The binder covers a surface of a ParA family protein from Salinibacter ruber where the C-terminal helix runs beside the end of an earlier helix, the N-terminus and a nearby loop. Nonpolar and charged side chains lie close together here. All structures and binding outcomes below come from computation, and none has been measured.

Target sequence: MKSIIGVVNPKGGVSKTTISVHLAHAAWMEGDDVALVDTDPQGSVLDWLRSRTDEEERPTDEEEGPTVVHEDDPALLPRKVQNLSQDIVILDAPAQLQEMTGQILSLSDLCLVPLEPSPLDIWGTEEFRALLEEEVSKETTVALVVARRDPRSTLGGELFSLAEDSPFEILDGVCQRVAYKRSMAEGETVLEGNDAKAKNEVRELLMDVAQLLSQ

The starting binder, a helical miniprotein of 92 residues: ADRERRFRRLRRRFRDSSDADILQFLGNDDTLSFYDLILYQRLINERVDDSDDSAASRRRRRRRNSRLFRERFLERFERRYRRRRRRRRRRR

Folding the sequences together gives this model.
């Protein structure tokens, strides 16, 4: 049985693709064949892959990262996923809630929900919760992932507020760092760079995912 | 089916081992994939759940096992990252 991880945001624009790409690359570095599925017609993961393969080195992406697959038709996604040979499959959801989002929720063993630590994102999670109750099986684990944290802010109050309002586990996630923006623009991940704190955040996130998938 | 067979094989292989021995093997075997690490952790969780230990003892075991797993995982991750980075440099 493969492990299917959906990365789904309640609102567009929240670090979803950054988290998807970084988790996929980290799992691949741990010795798996990993499929990263881009389900957005605009192809944000495909844009990252294009940057990765446009370096002056000829095609080494097969040997240096997860396999990227594109599928933007929700009716075709279940069969596409079933036919993948990889043990680890990461589904990067579209930017907006839509039919594809429901398919991703129904297929996932673990659903990660990236959220910014702000009151507006808290309100977005209510709408998303209703969708989760409707589409997610009882066997699916859901966890919120705090994205773009300010490591120096008094964020504790906002994290506490998220925990109070959520029946789901909240993972420490990732801070707002130039390293994430730079790596995504260059077709890399922070694991390939020099920011030790960013690298540690990704390692910890992958370990949290492993623990959630082992329950 | 194949993955279920893998888990049953792991259960048999480590039937007489301690949790600590399993975690040490996990940390030392660079051939294990990320999916294998998930299966090892499931095995250890199952062993704690199935034990005759008191509830308090099981909680202590889970905490210790989680801490050891995290330590082995981080050391292993860094070791594998360095190896892949050296291979990438040699190709350039």
């Amino acid at each position: 049985m493969k492990s299917i991880i959906g990365v789904v945001n309640p609102k567009g624009g929240v670090s979803k693709t950054t988290i998807s790409v970084h988790l996929a690359h980290a799992a691949w570095m741990e010795g798996d064949d990993v499929a990263l599925v881009d389900t957005d017609p605009q192809g944000s993961v495909l844009d990252w892959l294009r940057s990765r393969t446009d370096e002056e080195e000829r095609p080494t992406d097969e040997e240096e990262g997860p396999t990227v697959v594109h599928e933007d038709d929700p009716a075709l996604l279940p069969r596409k996923v079933q036919n993948l040979s990889q043990d680890i499959v990461i589904l990067d959801a579209p930017a907006q809630l839509q039919e594809m989002t429901g398919q991703i929720l129904s297929l996932s063993d673990l659903c990660l929900v990236p959220l910014e630590p702000s009151p507006l994102d808290i309100w977005g999670t209510e709408e998303f919760r209703a969708l989760l109750e409707e589409e997610v099986s009882k066997e699916t684990t859901v966890a919120l992932v705090v994205a773009r944290r300010d490591p120096r802010s008094t964020l504790g109050g906002e994290l506490f507020s998220l925990a109070e309002d959520s029946p789901f586990e909240i993972l420490d996630g990732v801070c707002q760092r130039v390293a994430y923006k730079r790596s995504m623009a260059e077709g890399e991940t922070v694991l390939e760079g020099n920011d030790a704190k960013a690298k540690n955040e990704v390692r910890e996130l992958l370990m949290d995912v492993a623990q959630l998938l082992s329950q | 089916a194949d993955r279920e067979r893998r888990f049953r094989r792991l259960r048999r292989r480590f039937r007489d081992s301690s949790d600590a021995d399993i975690l040490q093997f996990l940390g030392n075997d660079d051939t294990l994939s990320f999916y294998d690490l998930i299966l090892y952790q499931r095995l250890i969780n199952e062993r704690v759940d199935d034990s005759d230990d008191s509830a308090a003892s099981r909680r202590r075991r889970r905490r210790r096992n989680s801490r050891l797993f995290r330590e082995r995982f981080l050391e292993r991750f860094e070791r594998r990252y360095r190896r892949r980075r050296r291979r990438r440099r040699r190709r350039r």

The binder meets this surface with its first, third and fourth helices. Each variant is made from the best design so far and compared with it.

The first variant combines F34Y, R80H and Y81R. Binder F34, on the third helix, sits among target A27, I88, L206 and A210. On the fourth helix, R80 hydrogen-bonds to the backbone of target M29, and Y81 rests against target M29 and L191. Predicted binding is weaker. Y34 keeps those nonpolar neighbours and hydrogen-bonds to the target backbone, but H80 only grazes the surface, and R81 brings positive charge near target K199 and R203. Repulsion is a plausible cause, though the replacements cannot be judged separately.

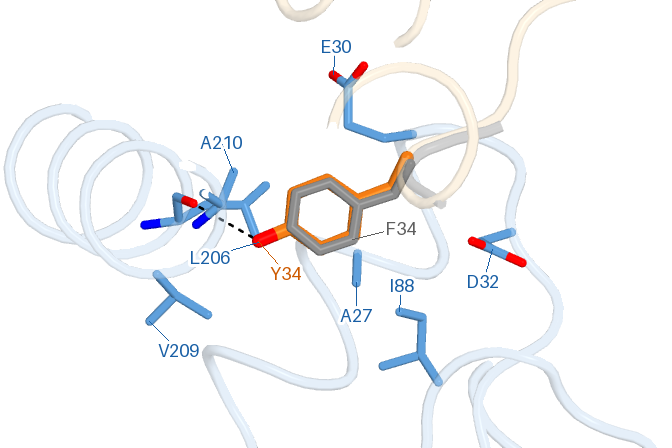
F34Y beside target A27, I88, L206 and A210, with the old side chain gray, the new one orange and target residues blue. Each close-up shows one of several predicted models, with close polar atoms joined by dashes; the text counts only contacts that most of the models share.

R70H, L74F and R80E all alter the fourth helix. Binder R70 forms salt bridges with target E204 and D208, L74 touches target R203 and M207, and R80 lies against target E30. The combination is predicted to be severely damaging, and the binder can no longer be placed reliably. Weakening the positive charge at 70 and putting an acid beside E30 could both contribute, but there are no dependable contacts to check.

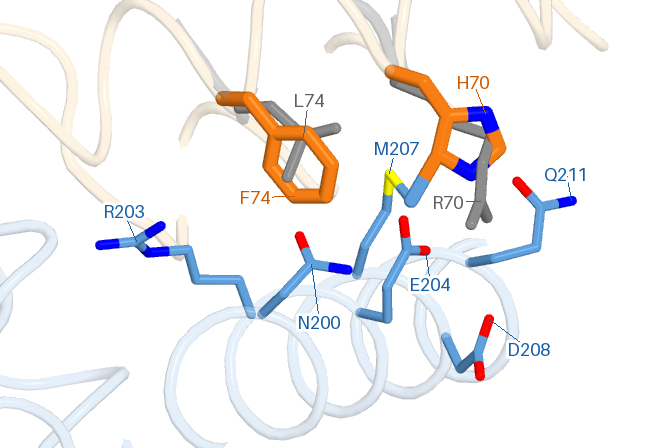
R70H and L74F near target R203, E204, M207 and D208.

R70M changes only the arginine that pairs with target E204 and D208 and leans on M207. Predicted affinity falls. Methionine still touches E204 and M207, but both salt bridges are gone. A long, flexible side chain is apparently insufficient without the positive tip.

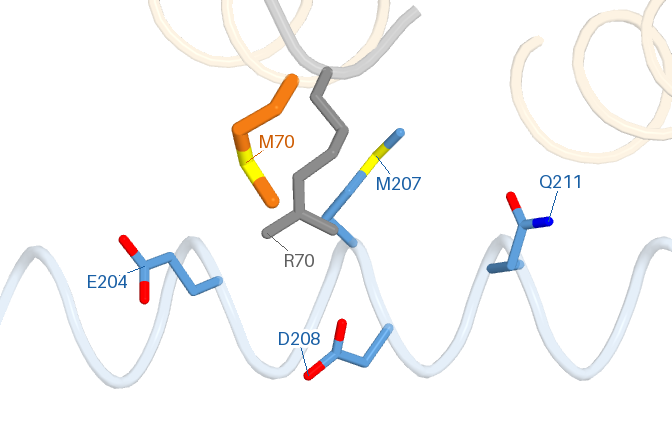
R70M with target E204, M207, D208 and Q211.

R91Y replaces an arginine near the binder's C-terminus that makes no persistent contact with the target. The replacement is predicted to be tolerated, with little change, and is not kept. Tyrosine reaches target P59, but this peripheral contact seems to add little.

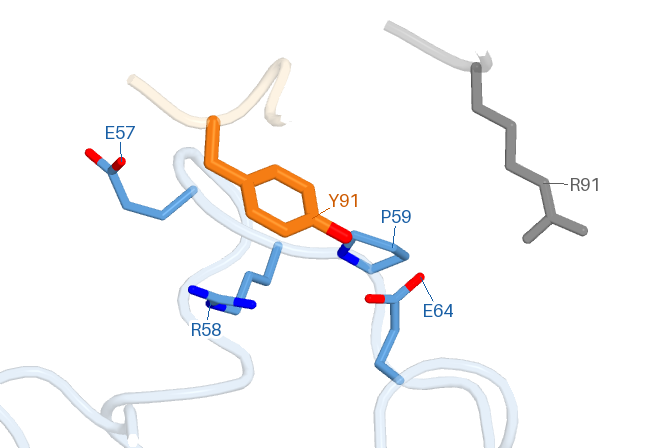
R91Y near target E57, R58, P59 and E64, with the old binder laid onto the new pose.

F73M replaces a ring on the fourth helix that lies against target E30, L206 and M207. The modelled interface improves greatly, and this becomes the best design so far. Of those residues, methionine touches only M207. Elsewhere, binder R3 gains contacts with target K2, S85 and D87, while binder L74 and F77 give up R203 and L191, respectively. A flexible side chain may let the binder settle better than a rigid ring does, although the local contacts alone do not explain the gain.

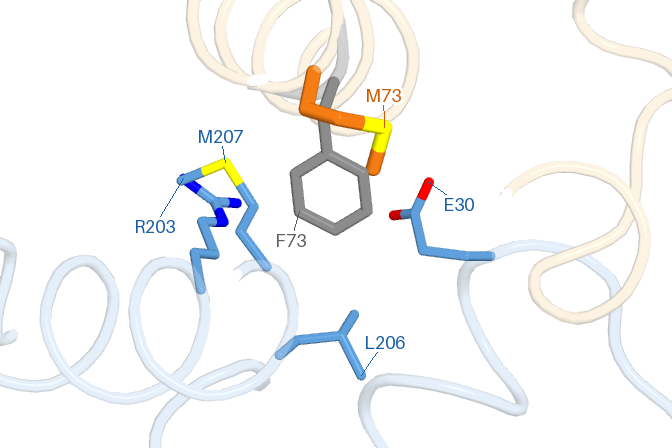
F73M among target E30, R203, L206 and M207.

The next variant carries F25A, L26M and R42K. Binder F25 and L26, on the second helix, have no lasting contact with the target, while R42 touches target S214 and hydrogen-bonds to the backbone of L213. Predicted binding is stronger, and all three replacements are carried forward with M73. K42 stays against S214 but loses the hydrogen bond, and A25 and M26 remain out of contact. The contacts offer no explanation, and no single replacement can take the credit.

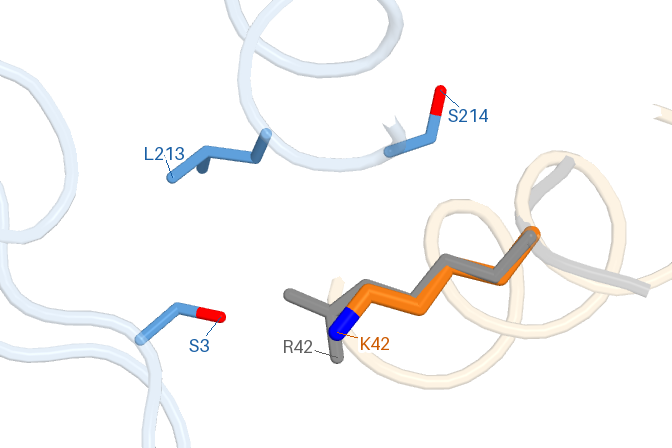
R42K beside target S3, L213 and S214.

In Y35K, the outgoing tyrosine on the third helix lies against target K2, D87 and I88 and hydrogen-bonds to the backbone of M1. This replacement is expected to hurt. Lysine keeps the hydrogen bond and forms a salt bridge with D87, but it loses K2 and I88, and binder R6 loses its own bridge to D87. The new ion pair probably just displaces an existing one, at the cost of the ring's broad packing.

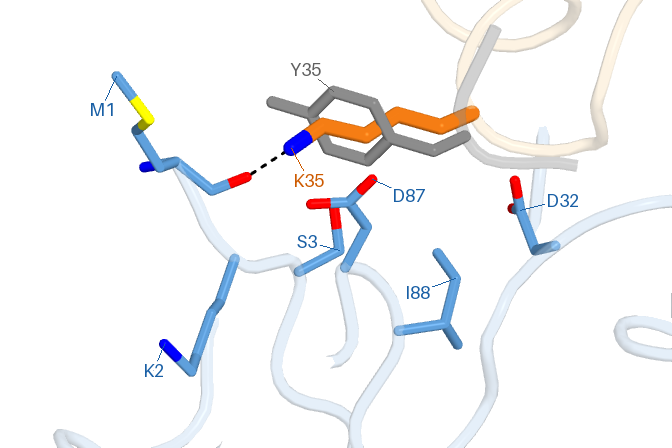
Y35K with target M1, K2, D87 and I88.

F34T, D52G and S66Q come together. Binder F34 now nestles among target A27, I88, L206, V209 and A210, D52 sits in a loop out of regular contact, and S66 hydrogen-bonds to target Q211. Predicted affinity falls sharply. Threonine hydrogen-bonds to target D32 but retains only L206 from the nonpolar pocket. Q66 still bonds to Q211, and G52 makes no lasting contact. The underfilled pocket is the leading suspect, though this variant does not isolate it.

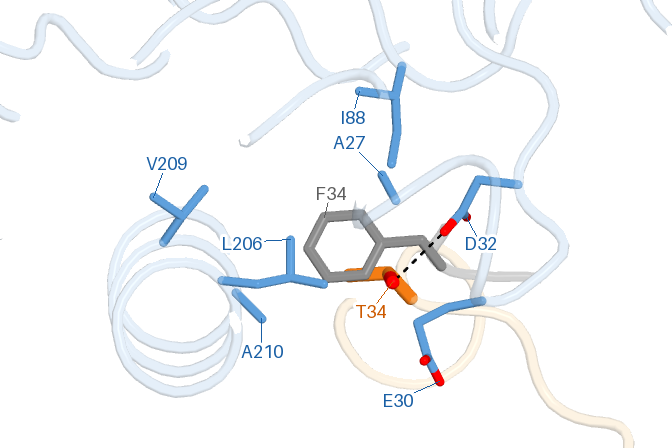
F34T among target A27, D32, I88, L206, V209 and A210.

Another variant combines R3W, L37F and R80Q. On the first helix, binder R3 touches target M1 and K2 and forms a salt bridge with D87. L37 brushes target E30, while R80 pairs with E30 and bonds to the M29 backbone. The modelled interface deteriorates badly. W3 keeps only M1, F37 still just brushes E30, and Q80 loses hold of the target. Removing positive partners from two separate acids likely contributes.

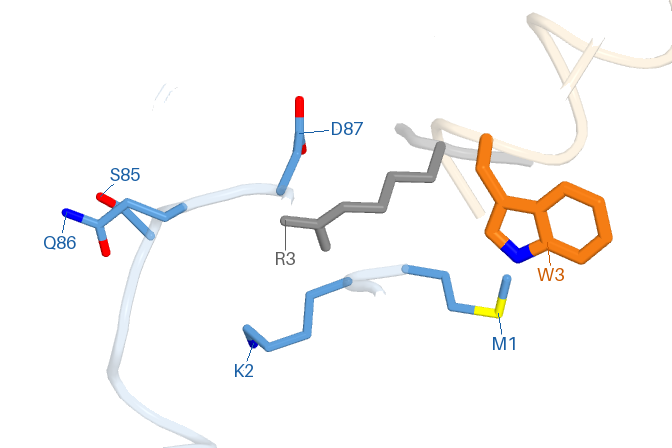
R3W near target M1, K2 and D87.

E78D shortens a glutamate on the fourth helix that forms a salt bridge with target R203. Predicted binding is essentially unchanged, and E78 stays. Aspartate no longer holds any contact, so this bridge appears dispensable. Exposed ion pairs often contribute little, because water competes for both charges.

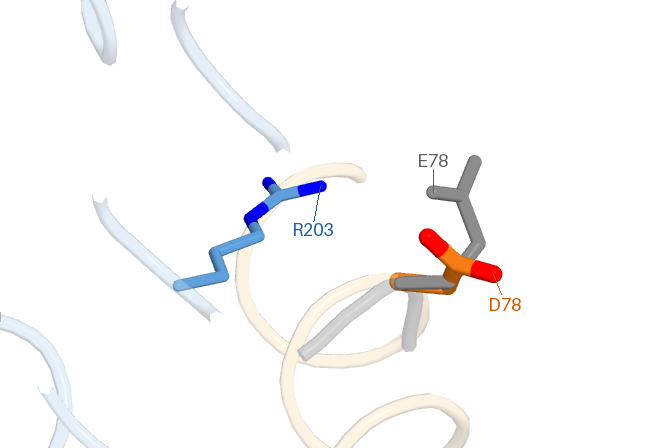
E78D beside target R203.

R3Y, R70K and R84W replace three binder arginines. R3 pairs with target D87, R70 pairs with target E204 and D208 and now also hydrogen-bonds to Q211, and R84 rests on target W28 and M29. Together the replacements are predicted to be damaging. Y3 touches only M1, K70 keeps both salt bridges but loses Q211, and W84 trades W28 for target E192 while staying on M29. Preserving the charge at 70 does not protect this variant, and the cost could lie at any of the three positions.

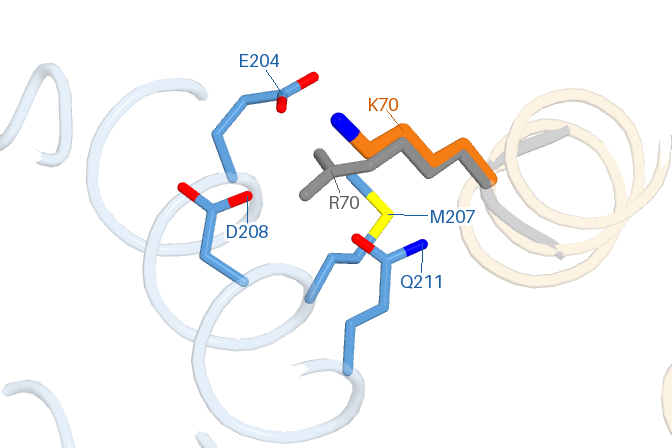
R70K with target E204, M207, D208 and Q211.

F34T now appears alone, removing the ring from the pocket of target A27, I88, L206, V209 and A210. Predicted binding is much weaker. Threonine again keeps only L206 from that pocket and bonds to target D32, while binder N45 and R80 lose hydrogen bonds to target S214 and M29. This replacement is therefore sufficient for a large predicted loss, presumably because a small polar side chain cannot make up for the buried nonpolar surface.

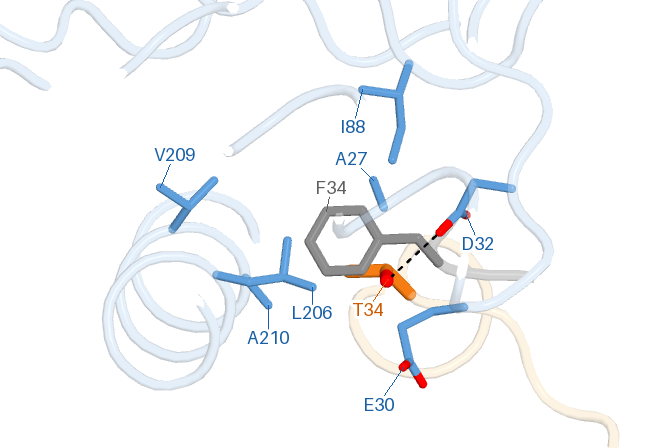
F34T on its own, with target A27, D32, I88, L206, V209 and A210.

F34G, F77P and R84D are made together. Binder F34 occupies the pocket, F77 lies across target E30, R203, L206 and M207, and R84 touches target W28 and M29. Predicted affinity drops steeply, and no trustworthy arrangement of the complex emerges. Glycine offers nothing to fill the pocket, and proline both removes a ring and tends to break a helix. Either could matter, but the individual effects are unknown.

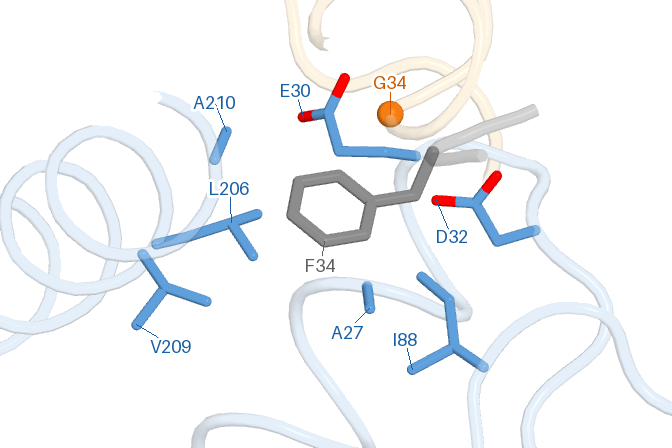
F34G at target A27, I88, L206, V209 and A210.

The next set is R3A, K42R and L74A. Binder R3 contacts target M1, K2 and D87, K42 touches target S214, and L74 rests on target M207. The modelled interface deteriorates. R42 regains its hydrogen bond to the L213 backbone, but A3 only skims M1, and A74 falls out of contact. The lost reach of the alanines may be responsible, although this variant also undoes one of the replacements kept earlier.

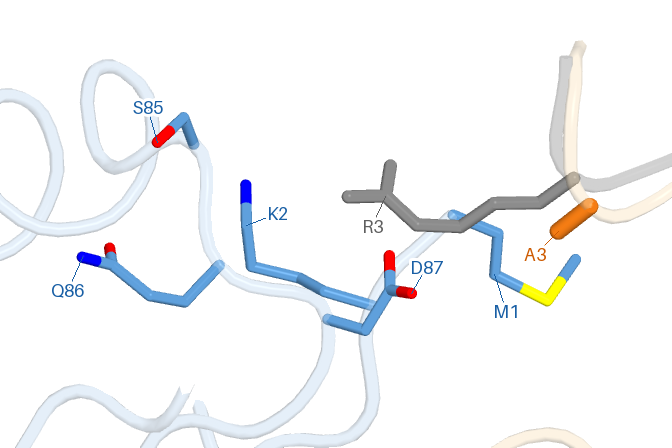
R3A near target M1, K2 and D87.

I38V trims one carbon from a residue on the third helix that sits against target A210, L213 and S214. Predicted binding is weaker. Valine touches the same residues, while binder R3 loses target K2. The smaller side chain may fill the space less snugly, since having the same neighbours does not guarantee the same fit.

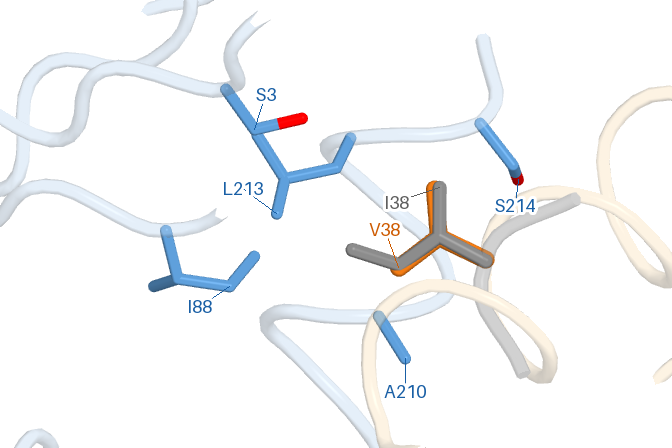
I38V against target A210, L213 and S214.

R70W puts an aromatic ring in place of the arginine that pairs with target E204 and D208, touches M207 and bonds to Q211. It is expected to hurt considerably. Tryptophan contacts all of these residues and retains a hydrogen bond to Q211, but forms no salt bridge. As with methionine, the missing charge is a likely cause, and a bulky ring over the acids may add to the penalty.

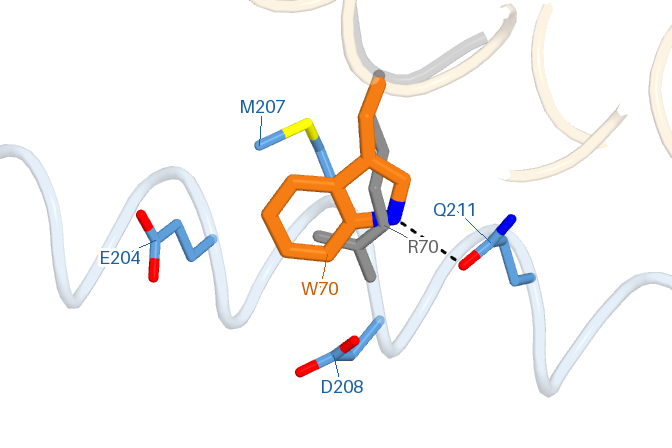
R70W with target E204, M207, D208 and Q211.

The best design overall carries F25A, L26M, R42K and F73M. Its predicted binding is far stronger than that of the starting binder, and its interface is modelled with confidence.

Its sequence: ADRERRFRRLRRRFRDSSDADILQAMGNDDTLSFYDLILYQKLINERVDDSDDSAASRRRRRRRNSRLFRERMLERFERRYRRRRRRRRRRR

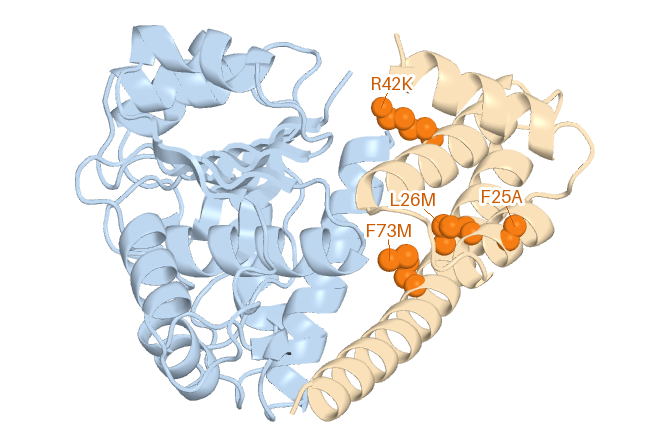
The whole final complex, with the target pale blue, the binder pale orange and the side chains that differ from the start as orange spheres.

For this target, the predictions favor a nonpolar centre with charged partners around it. Binder position 34 suits phenylalanine, which fills the pocket of target A27, I88, L206, V209 and A210. Beside it, tyrosine is preferred to lysine at 35, and isoleucine to valine at 38. On the fourth helix, methionine is strongly preferred to phenylalanine at 73, where it joins binder F69, L74 and F77 around target M207.

Among the charged positions, the clearest case is arginine at 70, facing target E204 and D208. Binder R3 near target D87, R80 near target E30 and R84 against target W28 and M29 also look worth keeping, though they are changed only in combinations. The salt bridge from binder 78 and an added contact from 91 appear to matter little. The predictions argue against a small polar residue at 34, an uncharged one at 70, and giving up close packing to gain a hydrogen bond or salt bridge.